# Nanobody replacements against a Fis family regulator

The binder, a nanobody, covers a stretch of helix and two loop segments on a Fis family transcriptional regulator from Streptococcus sobrinus. Nothing here is measured: all structures and outcomes are computed.

Target sequence: MPLVQLNRLVSLIHDNNFSRTNRIIFTYNTNGQDPNQKIYHKIVNTLDCTSIYCRSIEERKSELAMIIPLFLNQINIQCNTSILGFEPDALKEMIDFNWPGNFSQLSSIIKKLALESSSYYITQQQVVAALELERKAMQTNSYYKKTEQLIAEHKSLFEYTQDIVREVLEHNHGNQTKTAKQLGISRTTLWRYLKSK

Starting nanobody: QVQLQESGGGLVQAGGSLRLSCTYSGQISDHSVLGWFRQAPGKERETVATIPYRGDRTQYADAVKGRFTISRDNAKDTVYLEMNSLKPEDTAVYYCASMYLTFGGEPETNWGQGTQVTVSS

The predicted pose of the binder on its target:
Amino acid sequence: MPLVQLNRLVSLIHDNNFSRTNRIIFTYNTNGQDPNQKIYHKIVNTLDCTSIYCRSIEERKSELAMIIPLFLNQINIQCNTSILGFEPDALKEMIDFNWPGNFSQLSSIIKKLALESSSYYITQQQVVAALELERKAMQTNSYYKKTEQLIAEHKSLFEYTQDIVREVLEHNHGNQTKTAKQLGISRTTLWRYLKSK
Amino acid sequence: QVQLQESGGGLVQAGGSLRLSCTYSGQISDHSVLGWFRQAPGKERETVATIPYRGDRTQYADAVKGRFTISRDNAKDTVYLEMNSLKPEDTAVYYCASMYLTFGGEPETNWGQGTQVTVSS
């Protein structure tokens, strides 16, 4: 929503006292699409909103043992399954995963496990297999996203090769012989890439 | 709270058949698992057969596969255990149970009173 339209909406709500006759709920994503939180502060300050901060899985890691069975209960209702729980080692695997996709990823994996389970308890083997497939899928998406970033930078292949060579050299603490061996190139080729251009 | 009452136990000769019934009352979750369990003297209670309240994914203990059949009639609020080719080692108290995942995430089991099955040789 453009900021001009947001300002009009906020003013309309404020000037007509809509919050006295209606319950208005805004959802705000902290993923950095609002520089300096301008939209957030405009809404909160103009409308005197009560704010509720929804913590991520990483911020709620200690609660995950309790949250996972609650999600399983909801999945049973939603998908008409009769899963009675996770085996203790299966639950441990779920808790130990870092969940980069947060609660939506967690919910999706629990749903997959419940629908695919051949027993009333989700086993460690099922969880490990599902999480391994999830890791591989995330690696593939990470490579695709990295490729898009490289295209957007408009660097030549030579320039990207120079960046790689410099990065490996830095990790090797300036050892050119080791760096050349690791990259599978001659020292003469290494020197060509290390030049300014 | 779910209440369960078994019936149909008794004395039968080896090779014979029995049909156990379990009537359940009270509020039962659509996501419950219904089951028959048994306990012989001096032994731990063991699973015999299970069936979901909704759906047909039955499970059986190895010792009873091919001989016992679990079924459910939700219109009569009843779960059955058809026991065929009975052996003396099937002698036990048979319990009906309902199992479900609580909102708090722990499995909970409600038990019936039990019915005695005795198989004579």
């Amino acid at each position: 929503m453009p900021l001009v339209q947001l300002n009009r909406l906020v003013s309309l709500i404020h000037d007509n006292n809509f919050s006295r006759t209606n319950r208005i709920i805004f959802t705000y994503n902290t993923n950095g699409q609002d520089p300096n939180q301008k939209i957030y502060h405009k809404i909160v300050n103009t409308l005197d909103c009560t704010s509720i901060y929804c913590r991520s899985i990483e911020e709620r890691k200690s609660e995950l043992a309790m949250i996972i069975p609650l999600f399983l209960n909801q999945i049973n209702i939603q998908c008409n399954t009769s899963i009675l729980g996770f085996e203790p080692d299966a639950l441990k695997e779920m808790i130990d995963f870092n969940w980069p996709g947060n609660f939506s990823q967690l919910s999706s994996i629990i749903k997959k496990l419940a629908l695919e389970s051949s027993s009333y308890y989700i086993t460690q083997q099922q969880v490990v297999a599902a999480l391994e497939l999830e890791r591989k899928a995330m690696q593939t998406n990470s490579y695709y996203k990295k490729t898009e970033q490289l295209i957007a930078e408009h660097k030549s292949l030579f320039e990207y090769t120079q960046d790689i060579v410099r990065e490996v050299l830095e990790h090797n603490h300036g050892n050119q012989t080791k760096t050349a061996k690791q990259l599978g190139i001659s020292r003469t080729t290494l020197w060509r890439y290390l030049k300014s251009k | 709270q779910v209440q369960l009452q078994e019936s149909g136990g008794g004395l039968v000769q080896a090779g014979g058949s029995l049909r156990l019934s379990c009537t359940y009352s009270g509020q039962i979750s659509d996501h419950s698992v219904l089951g028959w369990f048994r306990q012989a003297p001096g032994k731990e209670r063991e699973t015999v057969a299970t069936i979901p309240y909704r759906g047909d994914r039955t499970q059986y203990a190895d010792a009873v596969k091919g001989r016992f059949t679990i079924s459910r009639d939700n219109a009569k609020d009843t779960v059955y255990l058809e026991m065929n080719s009975l052996k003396p080692e099937d002698t036990a108290v048979y319990y009906c149970a309902s199992m479900y995942l609580t909102f708090g995430g722990e499995p909970e089991t409600n038990w019936g009173q039990g019915t005695q099955v005795t198989v004579s040789s």

Numbering runs sequentially along each chain, without an antibody scheme. Residues belong to the binder unless marked as the target's, and CDR1, CDR2 and CDR3 are its binding loops. Each mutant is made from and compared with the baseline, the best design so far.

## p.Tyr100Arg/p.Leu101Arg

What do two adjacent arginines do in CDR3?

Prediction: Computed binding goes down, and the starting design stays. Tyr100 only grazes target Leu84, while Leu101 rests against target Leu72, Asn73 and Leu84. A charge may suit that largely nonpolar patch poorly, but the mutant cannot be placed reliably enough to tell.

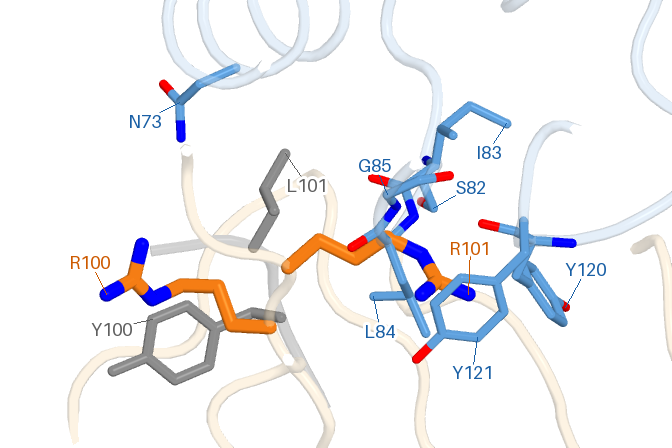
p.Tyr100Arg/p.Leu101Arg near target Asn73 and Leu84, with old side chains gray, new ones orange and target residues blue. Throughout, dashed lines are the polar contacts of just the one model drawn; the text follows the consensus of the predictions, so the two can differ.

## p.Val33Leu/p.Leu101Phe/p.Gly105Leu

How do larger hydrophobic residues fare in CDR1 and CDR3?

Prediction: The mutant is far inferior by the score and is dropped. Val33 fits against target Ser82, Leu84 and Tyr120, Leu101 shares that leucine, and Gly105 skims target Pro69. Crowding is plausible, though no dependable binding mode emerges to show it.

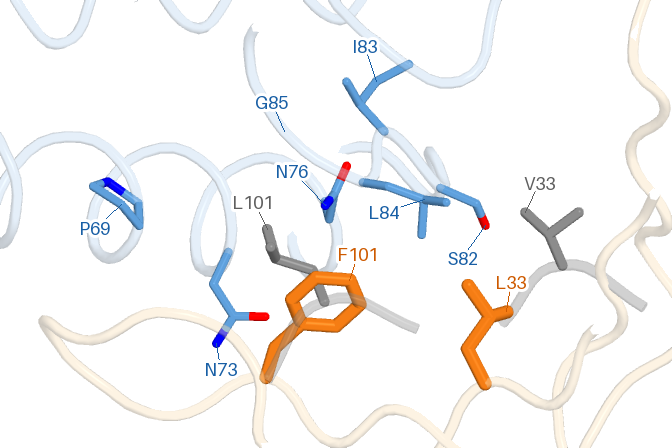
p.Val33Leu/p.Leu101Phe with target Asn73, Ser82 and Leu84.

## p.Phe103Val/p.Gly105Asp

What follows when CDR3 trades a ring for valine and gains an acid?

Prediction: The pair is harmless but brings no computed gain, so the baseline stands. The nanobody sits differently. Val103 has no lasting contact where phenylalanine brushed target Leu70 and Asn73, and position 105 grazes target Phe71 instead of Pro69. Such light contacts may leave little to lose.

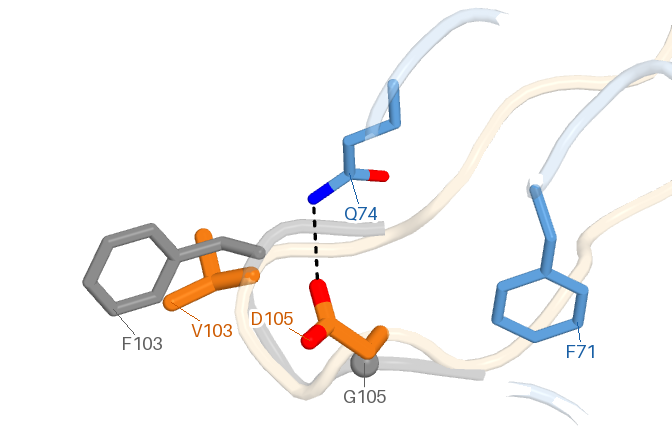
p.Phe103Val/p.Gly105Asp with target Phe71 and Gln74.

## p.Pro52Lys/p.Gly105Glu

What is the effect of lysine in CDR2 with glutamate in CDR3?

Prediction: This is a poorer predicted binder and is set aside. Pro52 lightly meets target Ser82 and Tyr120, as Gly105 does target Pro69. The mutant's placement is uncertain, and these slight contacts do not explain the decline.

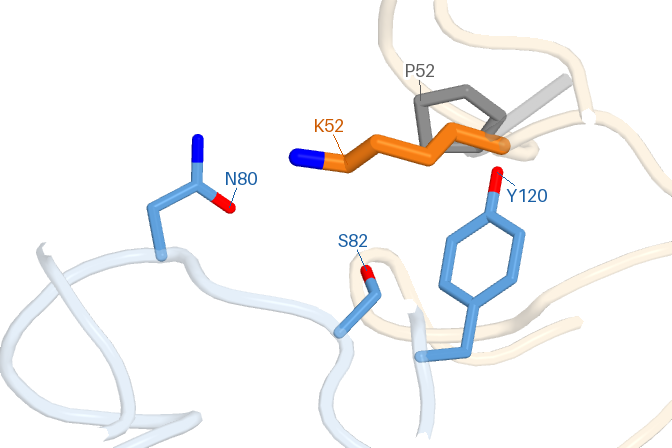
p.Pro52Lys beside target Asn80, Ser82 and Tyr120.

## p.Pro52Gln/p.Pro107Thr

What if prolines in CDR2 and CDR3 become neutral polar residues?

Prediction: Computed binding goes up, making this the baseline. Both prolines had only marginal contacts. Gln52 now lies against target Ser82 and Tyr120 and hydrogen-bonds to the serine, while Thr107 touches target Leu84 and bonds to its backbone. Proline cannot donate hydrogen bonds, so either replacement may help by satisfying polar groups on the target's loops.

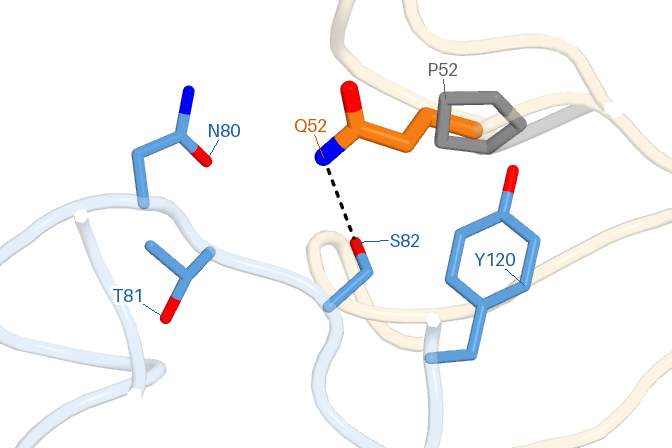
p.Pro52Gln beside target Asn80, Ser82 and Tyr120.

## p.His31Pro/p.Thr58Ile

How does the design respond to proline in CDR1 and isoleucine in CDR2?

Prediction: The pair is predicted to be very harmful and is not kept. His31 leans on target Asn76 and Ile77, bonds to the backbone of target Asn76 and Thr81, and reaches target Ser82 through its own backbone. Thr58 hardly meets target Tyr120. The mutant has no trustworthy placement, but losing histidine's bonds seems the likelier cause.

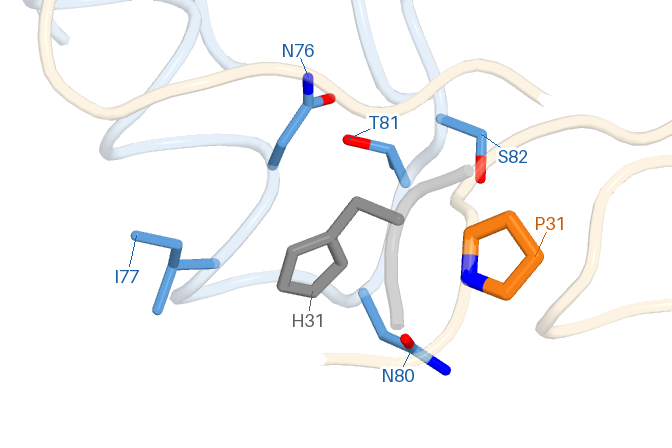
p.His31Pro with target Asn76, Ile77, Thr81 and Ser82.

## p.Val33Thr/p.Thr107Ser

Do two modest replacements in CDR1 and CDR3 matter?

Prediction: Computed binding falls steeply, and the baseline holds. Threonine puts a hydroxyl where Val33 meets target Leu84 and Tyr120, while serine removes a methyl group from another residue touching that leucine. Both could erode nonpolar packing, although the new contacts are unresolved.

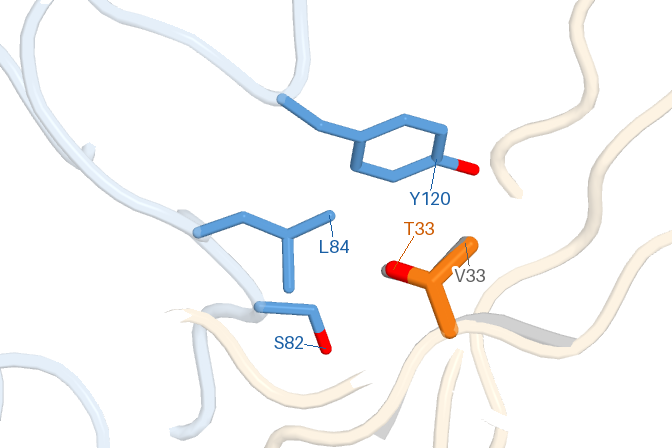
p.Val33Thr with target Ser82, Leu84 and Tyr120.

## p.Thr50Arg/p.Tyr100Arg/p.Phe103Trp

What comes of arginines in CDR2 and CDR3, together with a larger CDR3 ring?

Prediction: The mutant is superior by the score and becomes the baseline. Trp103 settles against target Leu70, Asn73 and Ile77, on a helix that phenylalanine only brushed. Arg50 still contacts target Tyr120 and Arg100 still grazes target Leu84, while Gln59 loses its bond to the backbone of target Ser118. The broader ring is a plausible source of the gain, but is not tested alone.

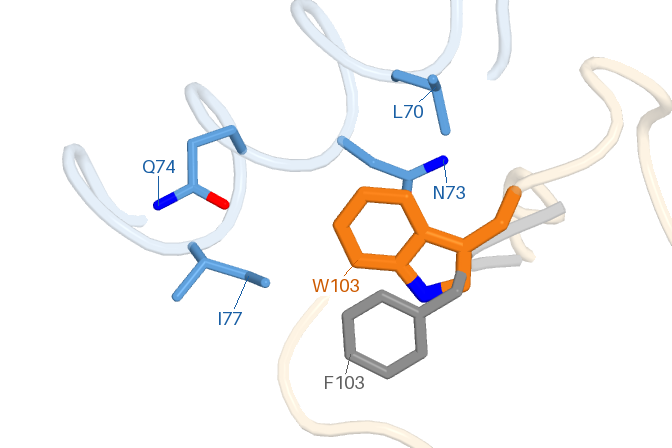
p.Phe103Trp with target Leu70, Asn73, Gln74 and Ile77.

## p.Arg54Leu/p.Thr102Ile/p.Thr107Val

What happens when three polar residues in CDR2 and CDR3 turn aliphatic?

Prediction: The set is predicted to be harmful and is discarded. The backbones at 54 and 102 lose their bonds to target Asn80 and Asn73, respectively. Val107 still touches target Leu84 but lacks threonine's bonds to it and to target Tyr121. Gln52 also loses a bond to target Asn80, and Trp103 some helix contact, suggesting a broad loosening.

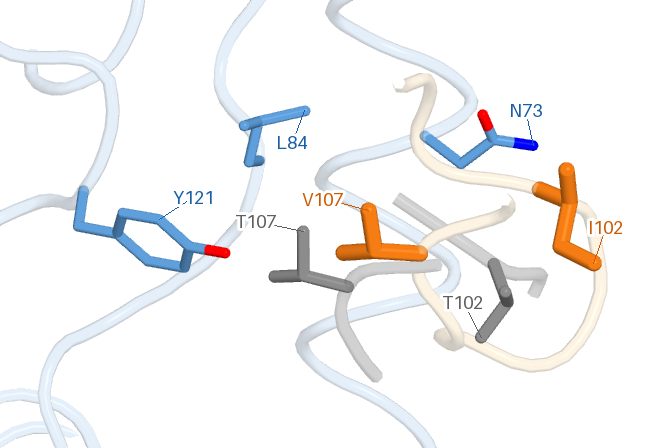
p.Thr102Ile/p.Thr107Val with target Asn73, Leu84 and Tyr121.

## p.Val33Ile/p.Arg57Leu

How does isoleucine in CDR1 combine with leucine in CDR2?

Prediction: The result is a much poorer predicted binder, leaving the baseline unchanged. Ile33 keeps valine's partners. Arg57 bonds to the backbone of target Ser117, Ser118 and Ser119 and also holds target Tyr120, whereas Leu57 makes no stable contact. Losing arginine's long reach and several donors probably explains much of the drop.

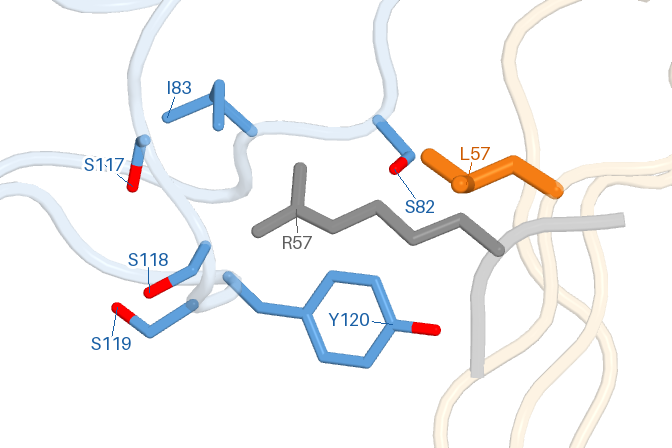
p.Arg57Leu with target Ser117, Ser118, Ser119 and Tyr120.

## p.Arg50Lys/p.Leu101Arg

Where does lysine in CDR2 with arginine in CDR3 leave the design?

Prediction: It is inferior by the score, so neither is retained. Lys50 preserves contact with target Tyr120. Arg101 keeps leucine's partners and adds bonds to target Asn73 and the backbone of target Pro69 and Leu84, while His31 gains one to target Thr81. However, Trp103 loses its packing along the helix, which may outweigh the extra bonds.

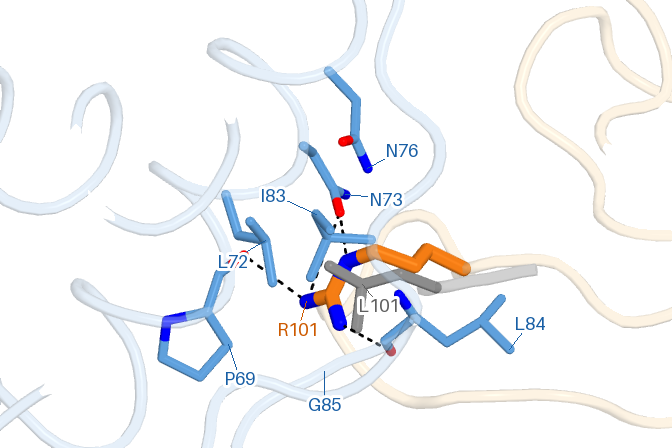
p.Leu101Arg with target Pro69, Leu72, Asn73 and Leu84.

## p.Arg50Lys/p.Leu101Gln/p.Thr107Ile

What if that lysine accompanies glutamine and isoleucine in CDR3?

Prediction: Computed binding declines, and the baseline remains. Lys50 again meets target Tyr120, and Gln101 adds bonds to target Pro69 and Asn73 while keeping leucine's packing. Ile107 touches target Leu84 and Tyr121 without bonding to either. Gln52 and Thr102 lose bonds too, and Trp103 leaves target Ile77, so the losses appear to exceed the local gain.

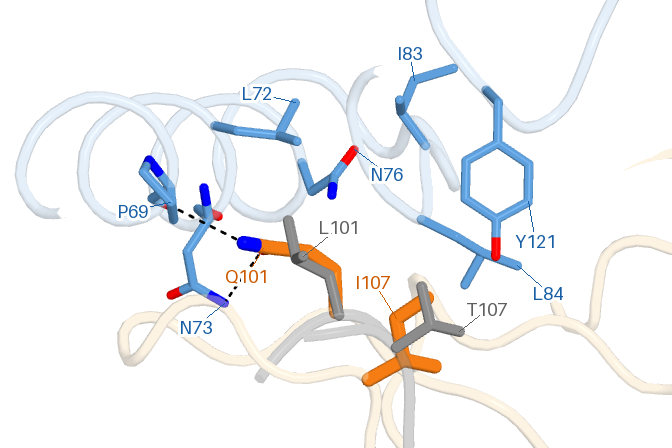
p.Leu101Gln/p.Thr107Ile with target Pro69, Asn73, Leu84 and Tyr121.

## p.Ser32Leu/p.Leu101Lys

What do leucine in CDR1 and lysine in CDR3 do together?

Prediction: They are predicted to be strongly harmful and are left behind. Ser32 scarcely reaches target Ser82, while Leu101 lies against target Leu72, Asn73 and Leu84. Bulk at 32 or charge at 101 could be responsible, but no reliable arrangement is available to decide.

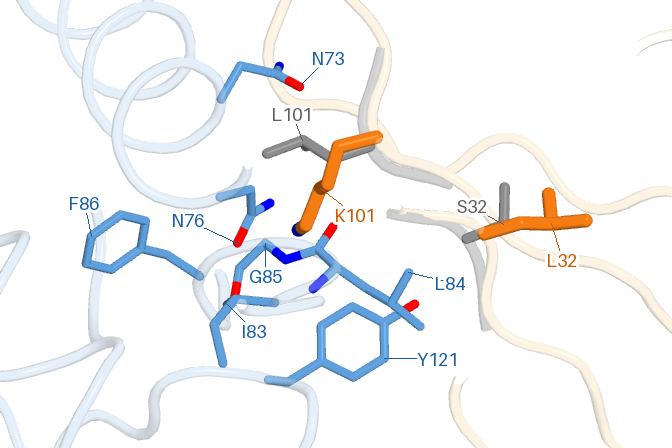
p.Ser32Leu/p.Leu101Lys with target Asn73, Asn76 and Leu84.

## p.Ser32Gly/p.Arg50Ala

How does trimming side chains in CDR1 and CDR2 turn out?

Prediction: The pair is predicted to be helpful and joins the baseline. Gly32, like serine, only skims target Ser82, and Ala50 still meets target Tyr120, so that contact needs no long side chain. His31 gains a bond to target Asn80, while Val33 slips off target Ser82. The smaller residues may let the loops settle, though the contacts give no firm explanation.

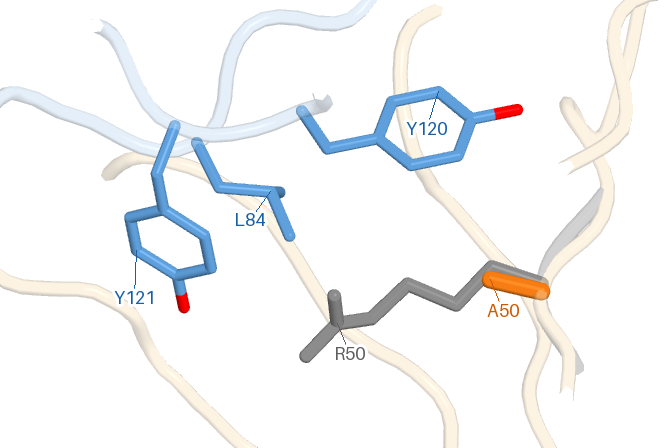
p.Arg50Ala with target Leu84, Tyr120 and Tyr121.

## p.His31Asn/p.Trp103Phe

What results from asparagine in CDR1 and a return to phenylalanine in CDR3?

Prediction: Computed binding goes down, and the mutant is not adopted. Asn31 keeps the bonds to target Asn76 and Ser82 and exchanges target Asn80 for Thr81. Phe103 still covers target Leu70 and Asn73. Both positions lose target Ile77, suggesting that covering this hydrophobic residue matters.

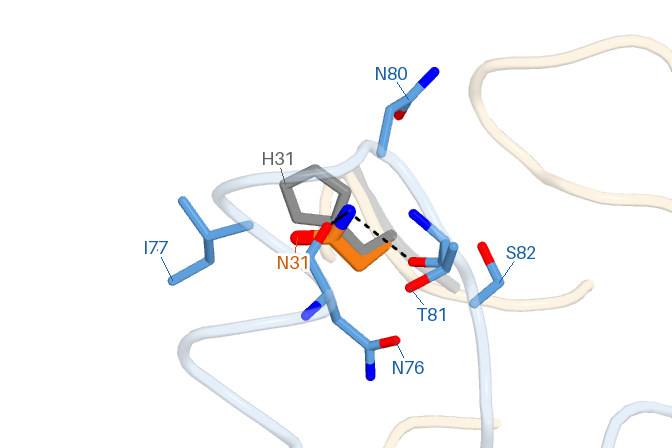
p.His31Asn with target Asn76, Ile77, Asn80 and Thr81.

## p.Ser32Gly/p.Thr50Ala/p.Pro52Gln/p.Tyr100Arg/p.Phe103Trp/p.Pro107Thr

These replacements together give the best design. It is a far better predicted binder than the start, with an interface modelled at moderate confidence.

Final nanobody: QVQLQESGGGLVQAGGSLRLSCTYSGQISDHGVLGWFRQAPGKERETVAAIQYRGDRTQYADAVKGRFTISRDNAKDTVYLEMNSLKPEDTAVYYCASMRLTWGGETETNWGQGTQVTVSS

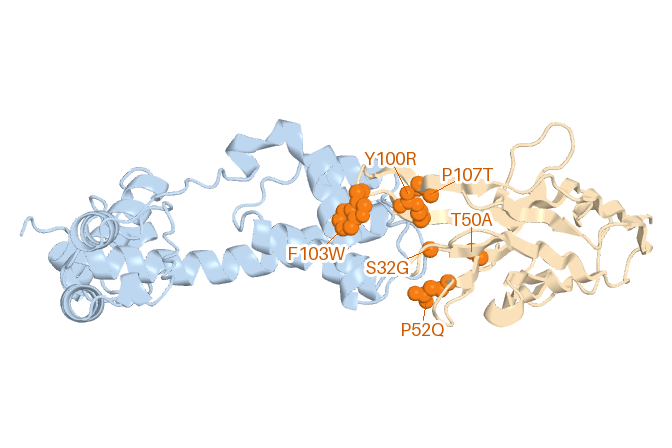
The whole final complex, with the target pale blue, the binder pale orange and side chains that differ from the start as orange spheres.

Along the target helix, the predictions favor rings that reach target Ile77, supplied by His31 and Trp103. Around target Leu84 and Tyr120, they favor nonpolar side chains: Val33, Met99, Leu101 and a small Ala50. The target's loops call for hydrogen-bonding partners, with His31 and Gln52 at target Asn80 and Ser82, Arg57 along target Ser117 to Ser119, and Thr107 at target Leu84 and Tyr121.

The predictions disfavor proline at 31, departures from valine at 33, aliphatic residues at 57, replacing Thr107, and polar, charged or aromatic residues at 101. Every mutant combines replacements, so these preferences are inferences. Extra hydrogen bonds appear to be a poor trade when they cost packing on the helix.